# Nanobody variants against a MaoC-like domain

The nanobody covered a target surface made up of an exposed strand and neighboring helices and loops. Its CDR3 paired with the strand through backbone hydrogen bonds, while CDR1 and CDR2 met helical residues. The target was a MaoC-like domain-containing protein from Bacillaceae. All structures were modelled, and effects on binding were predicted from those models rather than measured.

Target sequence: MFNLIQWTIKQEDIESYAHASGDHNPIHTDAEYAIKAGLPGCIAHGMLVMALGSRAIDEWCAEPLTSYDARFQAMTYPDEPLAIKGSWINEEAGKGSVIIENEAGEVKMKGIFTVKR

Starting nanobody: QVQLQESGGGLVQPGGSLRLSCAASGFTFEIILDSWVRQAPGKGLEVVSDIIASSGRIYYADSVRGRFTISRDNAKNTLYLQMNSLKPEDTAVYYCAKLVRRGESYMSMYRGPGTQVTVSS

Folding the sequences together gives this model.
Amino acid sequence: MFNLIQWTIKQEDIESYAHASGDHNPIHTDAEYAIKAGLPGCIAHGMLVMALGSRAIDEWCAEPLTSYDARFQAMTYPDEPLAIKGSWINEEAGKGSVIIENEAGEVKMKGIFTVKR
Amino acid sequence: QVQLQESGGGLVQPGGSLRLSCAASGFTFEIILDSWVRQAPGKGLEVVSDIIASSGRIYYADSVRGRFTISRDNAKNTLYLQMNSLKPEDTAVYYCAKLVRRGESYMSMYRGPGTQVTVSS
């Protein structure tokens, strides 16, 4: 298992990402709209959550990432502490897994990655 | 099958120019982001420049702003990086990368094998 990485996404990170990416879907930036849509508030972009995973892989592995597939399983909220966990599936092939969870063990994203060998 | 292939690297003197190309094939999914990243010897990966597919917005790292230009030719399915005023610290393997959406809950990132750029007297 790789060293655990902990991270918390803030609403300001979500807003900065919306500006940079051009993804202005109001479920990310407008709390009133998100609440009317049945959410407890704004949610983070999938790309932002995926980026946390790739940052962790780059920290764990010296070799560059060649592919990284992510499946999103739950909404990620601002101020929600996250644990980023990873392990090798086949270390010789450079294939590993990454999982992002909250403190309650709710899985936000599962990823499979390959690094250069 | 998805493939990315960089080309255009080589040895140049400081102050010189290079144009990198990245040919893409097998991409049938929605493209979210096109990117150039680099890895200098013994260092981690650095994002050099991105294009957001939906907006056309472009990012440059501070280290290359004003010297490098990213562009895309959709008809040729090719991504470019024009590198001017090259410095020894630009020496790295340069990779192109694509982020795609494969479904409502699935994203994938792909990176090519890279092309070497060496800036040296």
């Amino acid at each position: 298992m790789f060293n655990l990485i902990q991270w918390t996404i803030k609403q300001e990170d979500i807003e900065s990402y919306a500006h940079a990416s051009g993804d202005h879907n109001p479920i990310h930036t407008d709390a009133e709209y998100a609440i009317k849509a049945g959410l407890p508030g704004c949610i983070a972009h999938g790309m932002l959550v995926m980026a946390l995973g790739s940052r962790a892989i780059d920290e764990w592995c010296a070799e560059p990432l060649t592919s990284y597939d992510a499946r999103f399983q739950a909404m990620t909220y601002p101020d929600e502490p996250l644990a980023i966990k990873g392990s090798w599936i086949n270390e010789e092939a450079g294939k590993g897994s990454v999982i992002i969870e909250n403190e309650a063990g709710e899985v936000k994203m599962k990823g499979i990655f390959t690094v250069k060998r | 099958q998805v493939q990315l292939q960089e080309s255009g690297g080589g040895l140049v003197q400081p102050g010189g120019s290079l144009r990198l190309s990245c040919a893409a094939s097998g991409f049938t999914f929605e493209i979210i982001l096109d990117s150039w990243v680099r890895q200098a010897p013994g260092k981690g990966l650095e994002v050099v420049s991105d294009i957001i597919a939906s907006s056309g917005r472009i990012y440059y790292a501070d280290s290359v702003r004003g010297r490098f230009t990213i562009s895309r030719d959709n008809a040729k399915n090719t991504l470019y990086l024009q590198m001017n005023s090259l410095k020894p610290e630009d020496t790295a393997v340069y990779y192109c990368a694509k982020l795609v959406r494969r479904g409502e809950s699935y994203m994938s990132m792909y990176r090519g094998p890279g092309t070497q750029v060496t800036v040296s007297s």

Each trial made one swap in the parent sequence, meaning the best design up to that point. Residues were numbered sequentially along each chain, not by an antibody scheme.

## Trial 1: I52F

Ile52, in the binder's CDR2, rested against target Ser21 and was swapped for phenylalanine. The variant ranked far higher and became the parent sequence. Phe52 reached target Tyr17 and Ala20 as well as Ser21, and binder Ser55 gained hydrogen bonds to the backbone of the latter two, although binder Ile32 left target Met47. The broad ring probably covered this helical patch more fully.

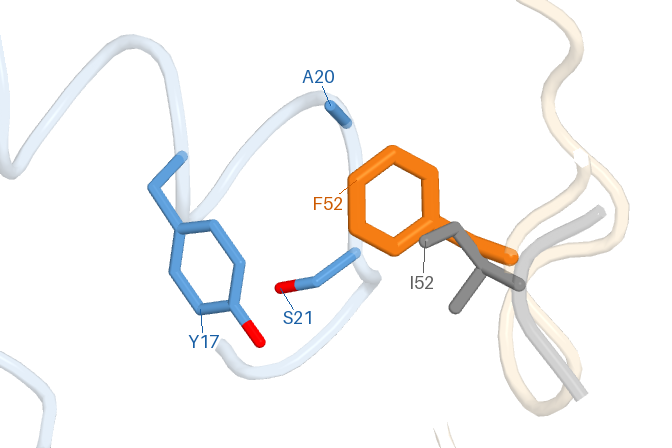
I52F beside target Tyr17, Ala20 and Ser21, with the old side chain gray, the new one orange and target residues blue. Only one of the repeated predictions is pictured each time, with dashes for its possible hydrogen bonds; the text counts only contacts that most of the models share.

## Trial 2: I32L

In CDR1, leucine replaced Ile32, which only grazed target Tyr17. The calculation favored the swap, and it was carried forward. Leu32 and binder Phe52 both contacted target Met47. Binder Ser55 met target Gly22, although it and binder Arg57 lost some hydrogen bonding. Leucine's different branching may have allowed better nonpolar packing around the methionine.

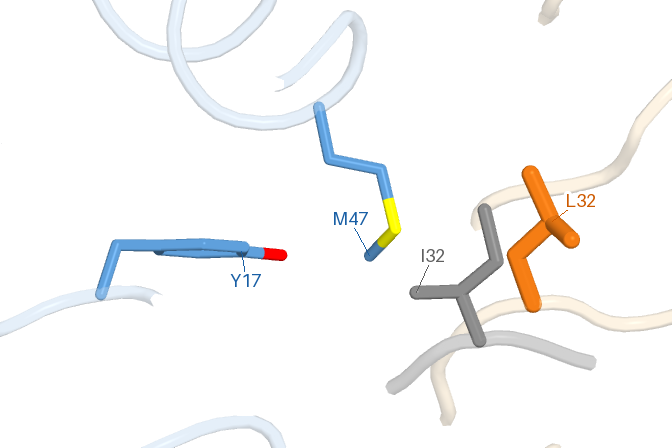
I32L with target Tyr17 and Met47.

## Trial 3: S55G

This swap removed the side chain of CDR2 Ser55, which hydrogen-bonded to the backbone of target Ser21 and touched Gly22. The variant was predicted to bind worse. Gly55 made no lasting target contact, suggesting that the serine hydroxyl helped anchor the loop.

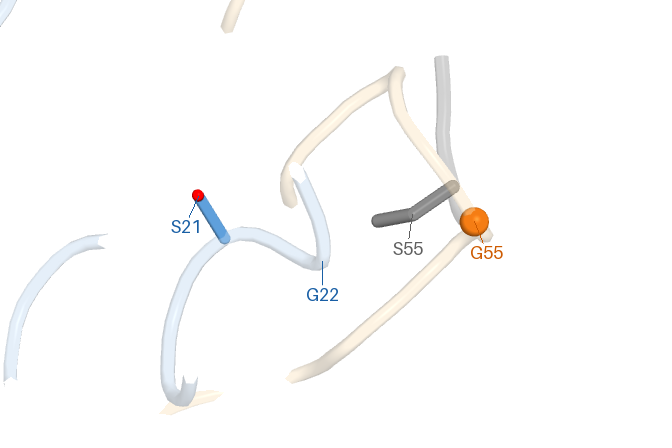
S55G with target Ser21 and Gly22.

## Trial 4: M107I

Met107 in CDR3 lay among target Gly46, Met47, Met50 and Phe72, with its backbone bonded to that of Ala70. Changing it to isoleucine brought a predicted loss. Ile107 kept the backbone bond but lost Gly46 and Met47, while binder Phe52 and Leu99 parted from target Met47 and Met50, respectively. The shorter, branched side chain likely filled this hydrophobic site less well.

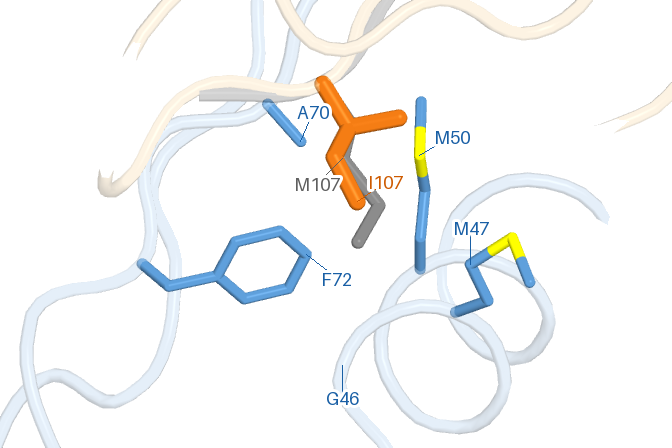
M107I with target Gly46, Met47, Met50, Ala70 and Phe72.

## Trial 5: F52I

Binder Phe52, then touching target Tyr17, Ala20, Ser21 and Met47, was returned to isoleucine. The calculation strongly disfavored this reversal. Ile52 retained only Ser21, and binder Ser55 left target Gly22, again suggesting that the ring's wider coverage mattered.

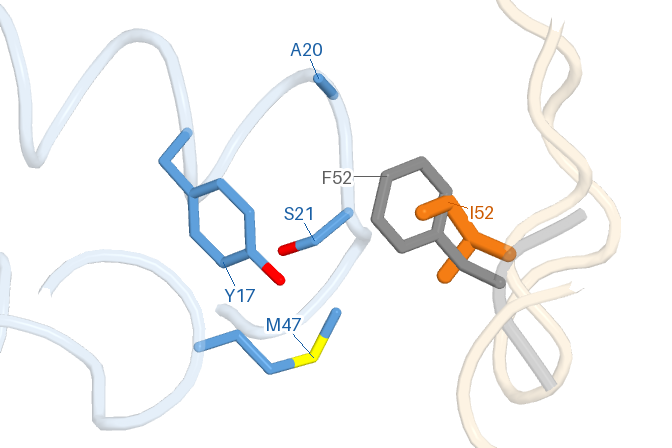
F52I with target Tyr17, Ala20, Ser21 and Met47.

## Trial 6: R57Y

Tyrosine replaced CDR2 Arg57, which hydrogen-bonded to the backbone of target His19 and leaned on Ser21. The design ranked lower. Tyr57 lay against target Ala20 instead, and this packing apparently did not compensate for the missing hydrogen bond.

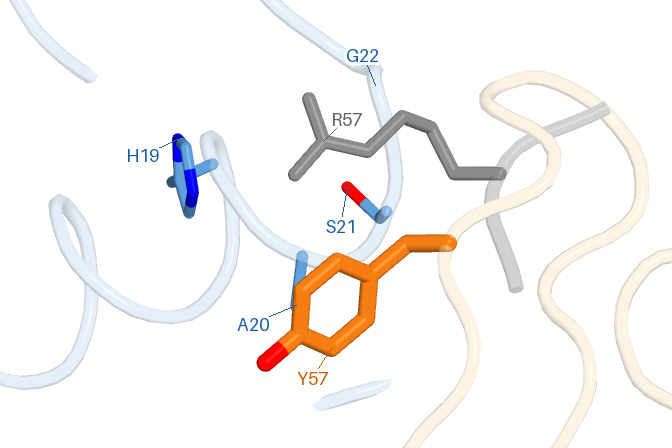
R57Y with target His19, Ala20, Ser21 and Gly22.

## Trial 7: Y110F

Tyr110 in CDR3 sat against target Ser67, and the swap to phenylalanine removed its hydroxyl. Predicted binding was essentially unchanged, so the parent sequence was retained. Phe110 made the same contact, implying that the ring was sufficient for it.

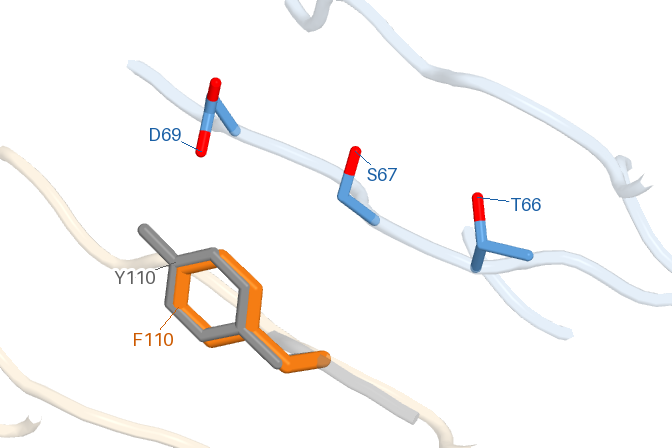
Y110F with target Thr66, Ser67 and Asp69.

## Trial 8: S105D

Ser105 in CDR3, paired backbone to backbone with target Phe72, became aspartate. The variant ranked about level with the parent sequence and was not adopted. Asp105 kept the bond and added packing against Phe72. Binder Tyr106 gained contact with target Asp69, while binder Met107 lost target Gly46. A bond between main-chain atoms could presumably accommodate either side chain.

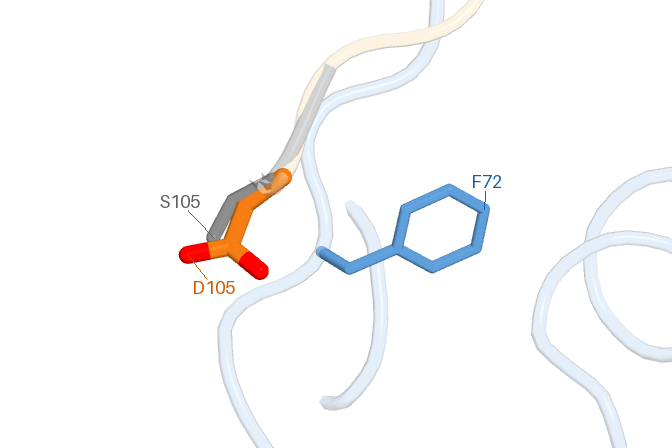
S105D with target Phe72.

## Trial 9: S108F

Phenylalanine was placed at CDR3 Ser108, which touched and hydrogen-bonded to target Asp69. A large predicted loss followed. The variant could not be positioned reliably on the target, so its contacts were unknown. The swap removed a hydroxyl and may also have crowded the paired strands.

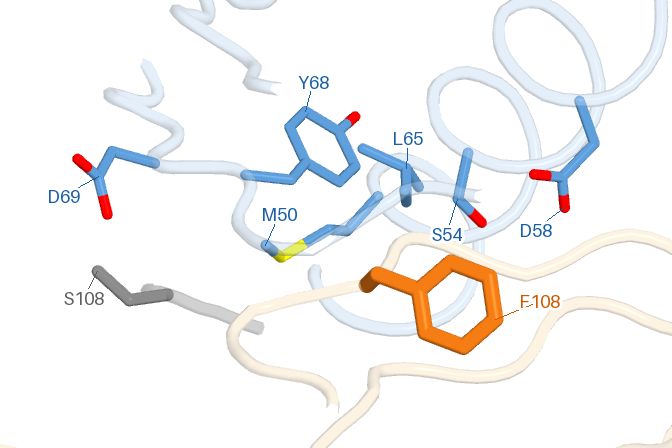
S108F laid onto the parent sequence's pose, with target Met50, Ser54, Asp58, Leu65, Tyr68 and Asp69.

## Trial 10: L99A

Leu99 in CDR3 contacted target Met47 and Met50 and was trimmed to alanine. This design was predicted to bind better and became the parent sequence. Ala99 touched only Met47, and binder Phe52 lost its own contact with that residue. The contacts did not explain the gain, although relief of crowding was one possibility.

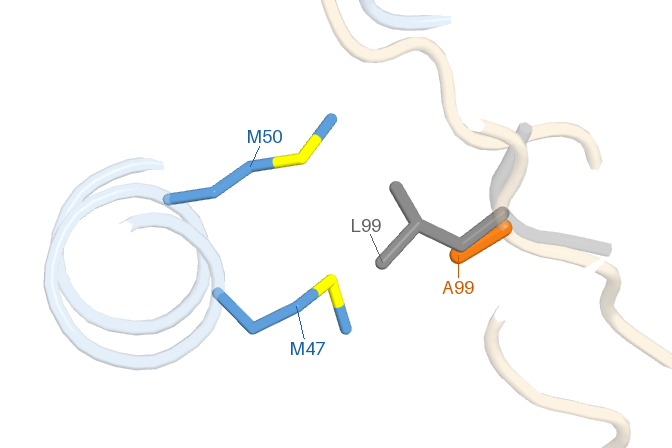
L99A with target Met47 and Met50.

## Trial 11: F52L

Leucine took the place of binder Phe52, which now covered target Tyr17, Ala20 and Ser21. The variant ranked far lower. Leu52 held Ala20 and Ser21 but missed Tyr17, suggesting that hydrophobic character alone could not replace the ring.

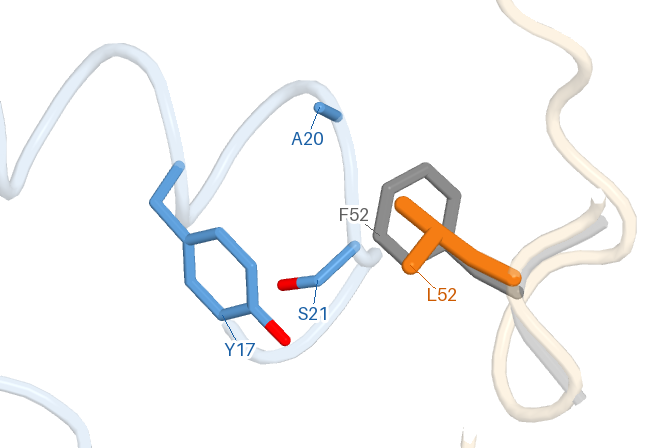
F52L with target Tyr17, Ala20 and Ser21.

## Trial 12: F52W

Binder Phe52 was next enlarged to tryptophan over the same three target residues. The swap was disfavored by the calculation. Trp52 contacted target Ala20 and Ser21 but not Tyr17, while binder Arg102 gained a salt bridge to target Asp69. The larger ring system probably matched the shape of the patch less closely.

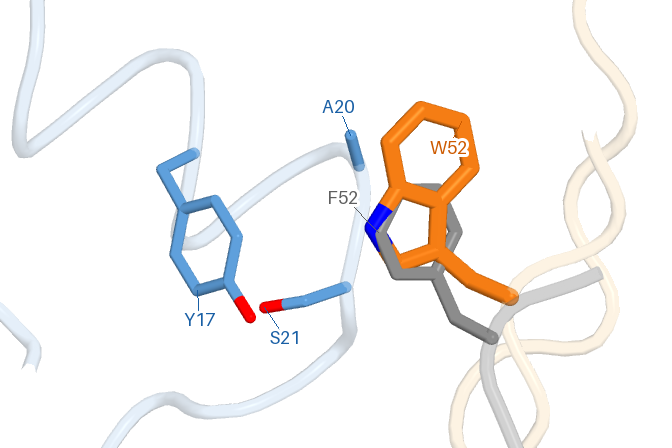
F52W with target Tyr17, Ala20 and Ser21.

## Trial 13: M107I

With Ala99 now in the binder, isoleucine again replaced Met107, which still contacted target Gly46, Met47, Met50 and Phe72. This time the predicted loss was large. Ile107 kept its backbone bond to target Ala70 and lost only Gly46, while binder Ser108 stopped packing against target Asp69. Both trials pointed to a need for methionine's reach, but the contacts did not account for the greater penalty here.

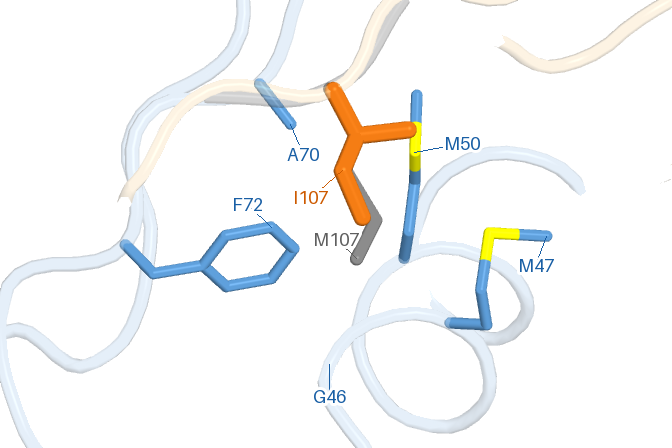
M107I with target Gly46, Met47, Met50, Ala70 and Phe72.

## Trial 14: M109V

Met109 in CDR3 lay against target Ser54 and Tyr68 and shared a backbone hydrogen bond with the latter. With valine there, the nanobody was predicted to bind much worse. The backbone bond survived, but the binder shifted and Val109 packed against target Met50 instead. Valine was probably too short to preserve the original fit.

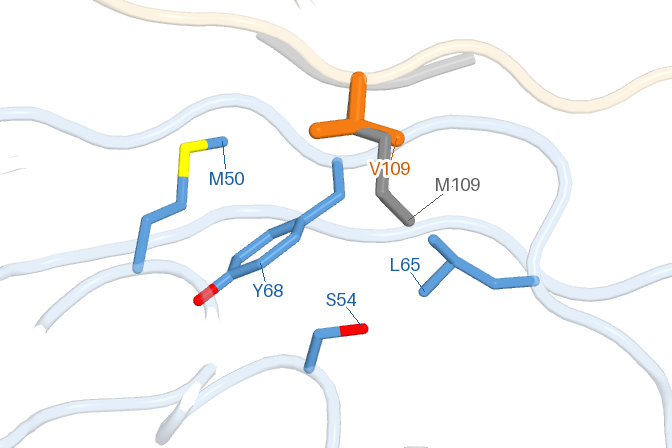
M109V with target Met50, Ser54, Leu65 and Tyr68.

## Trial 15: M109L

Leucine was then substituted for binder Met109 at its contact with target Ser54 and Tyr68. The design ranked far below the parent sequence. Modelling gave no dependable arrangement of the complex. Together with the valine result, this suggested that the site required a flexible, unbranched side chain as well as nonpolar bulk.

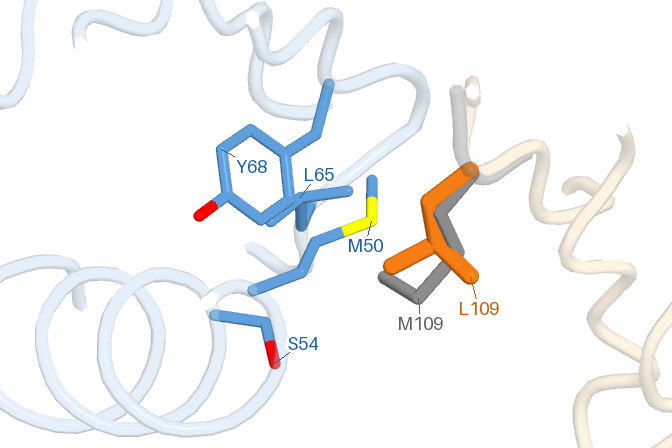
M109L laid onto the parent sequence's pose, with target Met50, Ser54, Leu65 and Tyr68.

## Trial 16: F52D

Aspartate replaced binder Phe52 opposite target Tyr17, Ala20 and Ser21. The result was a large predicted loss. Asp52 touched only Ser21, and placing a charge where the ring had packed likely added a cost for shedding water.

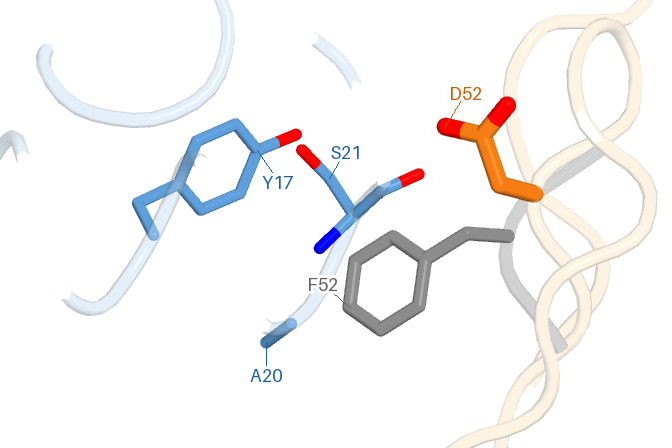
F52D with target Tyr17, Ala20 and Ser21.

## Trial 17: F52S

Binder Phe52, spanning target Tyr17, Ala20 and Ser21, was swapped for serine. The variant was predicted to bind worse. Ser52 contacted only Ser21 but hydrogen-bonded to its backbone, which may explain why the penalty was milder than for isoleucine, leucine or aspartate.

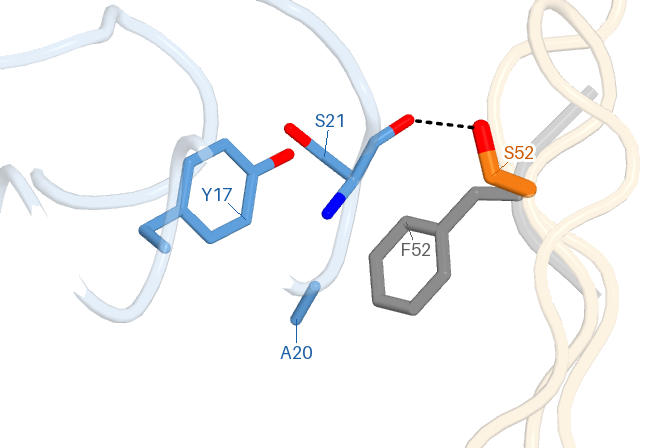
F52S with target Tyr17, Ala20 and Ser21.

## Final design and target preferences

The best design carried I52F, I32L and L99A. It ranked far higher than the start, and its interface was modelled with confidence.

Final nanobody: QVQLQESGGGLVQPGGSLRLSCAASGFTFEILLDSWVRQAPGKGLEVVSDIFASSGRIYYADSVRGRFTISRDNAKNTLYLQMNSLKPEDTAVYYCAKAVRRGESYMSMYRGPGTQVTVSS

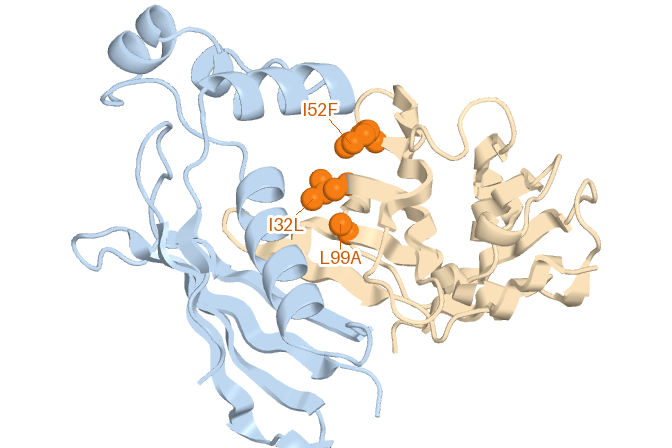
The whole final complex, with the target pale blue, the binder pale orange and side chains that differ from the start as orange spheres.

Along the target strand, the modelled interface rested on backbone bonds from binder Ser105, Met107, Met109 and Arg111 to target Phe72, Ala70, Tyr68 and Thr66, respectively. The predictions favored long, flexible methionines at binder positions 107 and 109, with a small hydrogen-bonding serine between them facing target Asp69. Binder position 105 tolerated aspartate, and 110 tolerated phenylalanine.

Over the helices, the predictions favored phenylalanine at binder position 52, the only residue tried there that reached target Tyr17, supported by binder Ser55 and Arg57 bonding to the target backbone. Around target Met47, they favored leucine at binder position 32 and the small alanine at 99. The binder changes they argued against were branched side chains at 107 or 109, a bulky ring at 108, loss of the hydrogen bonds at 55 or 57, and every tested replacement of Phe52.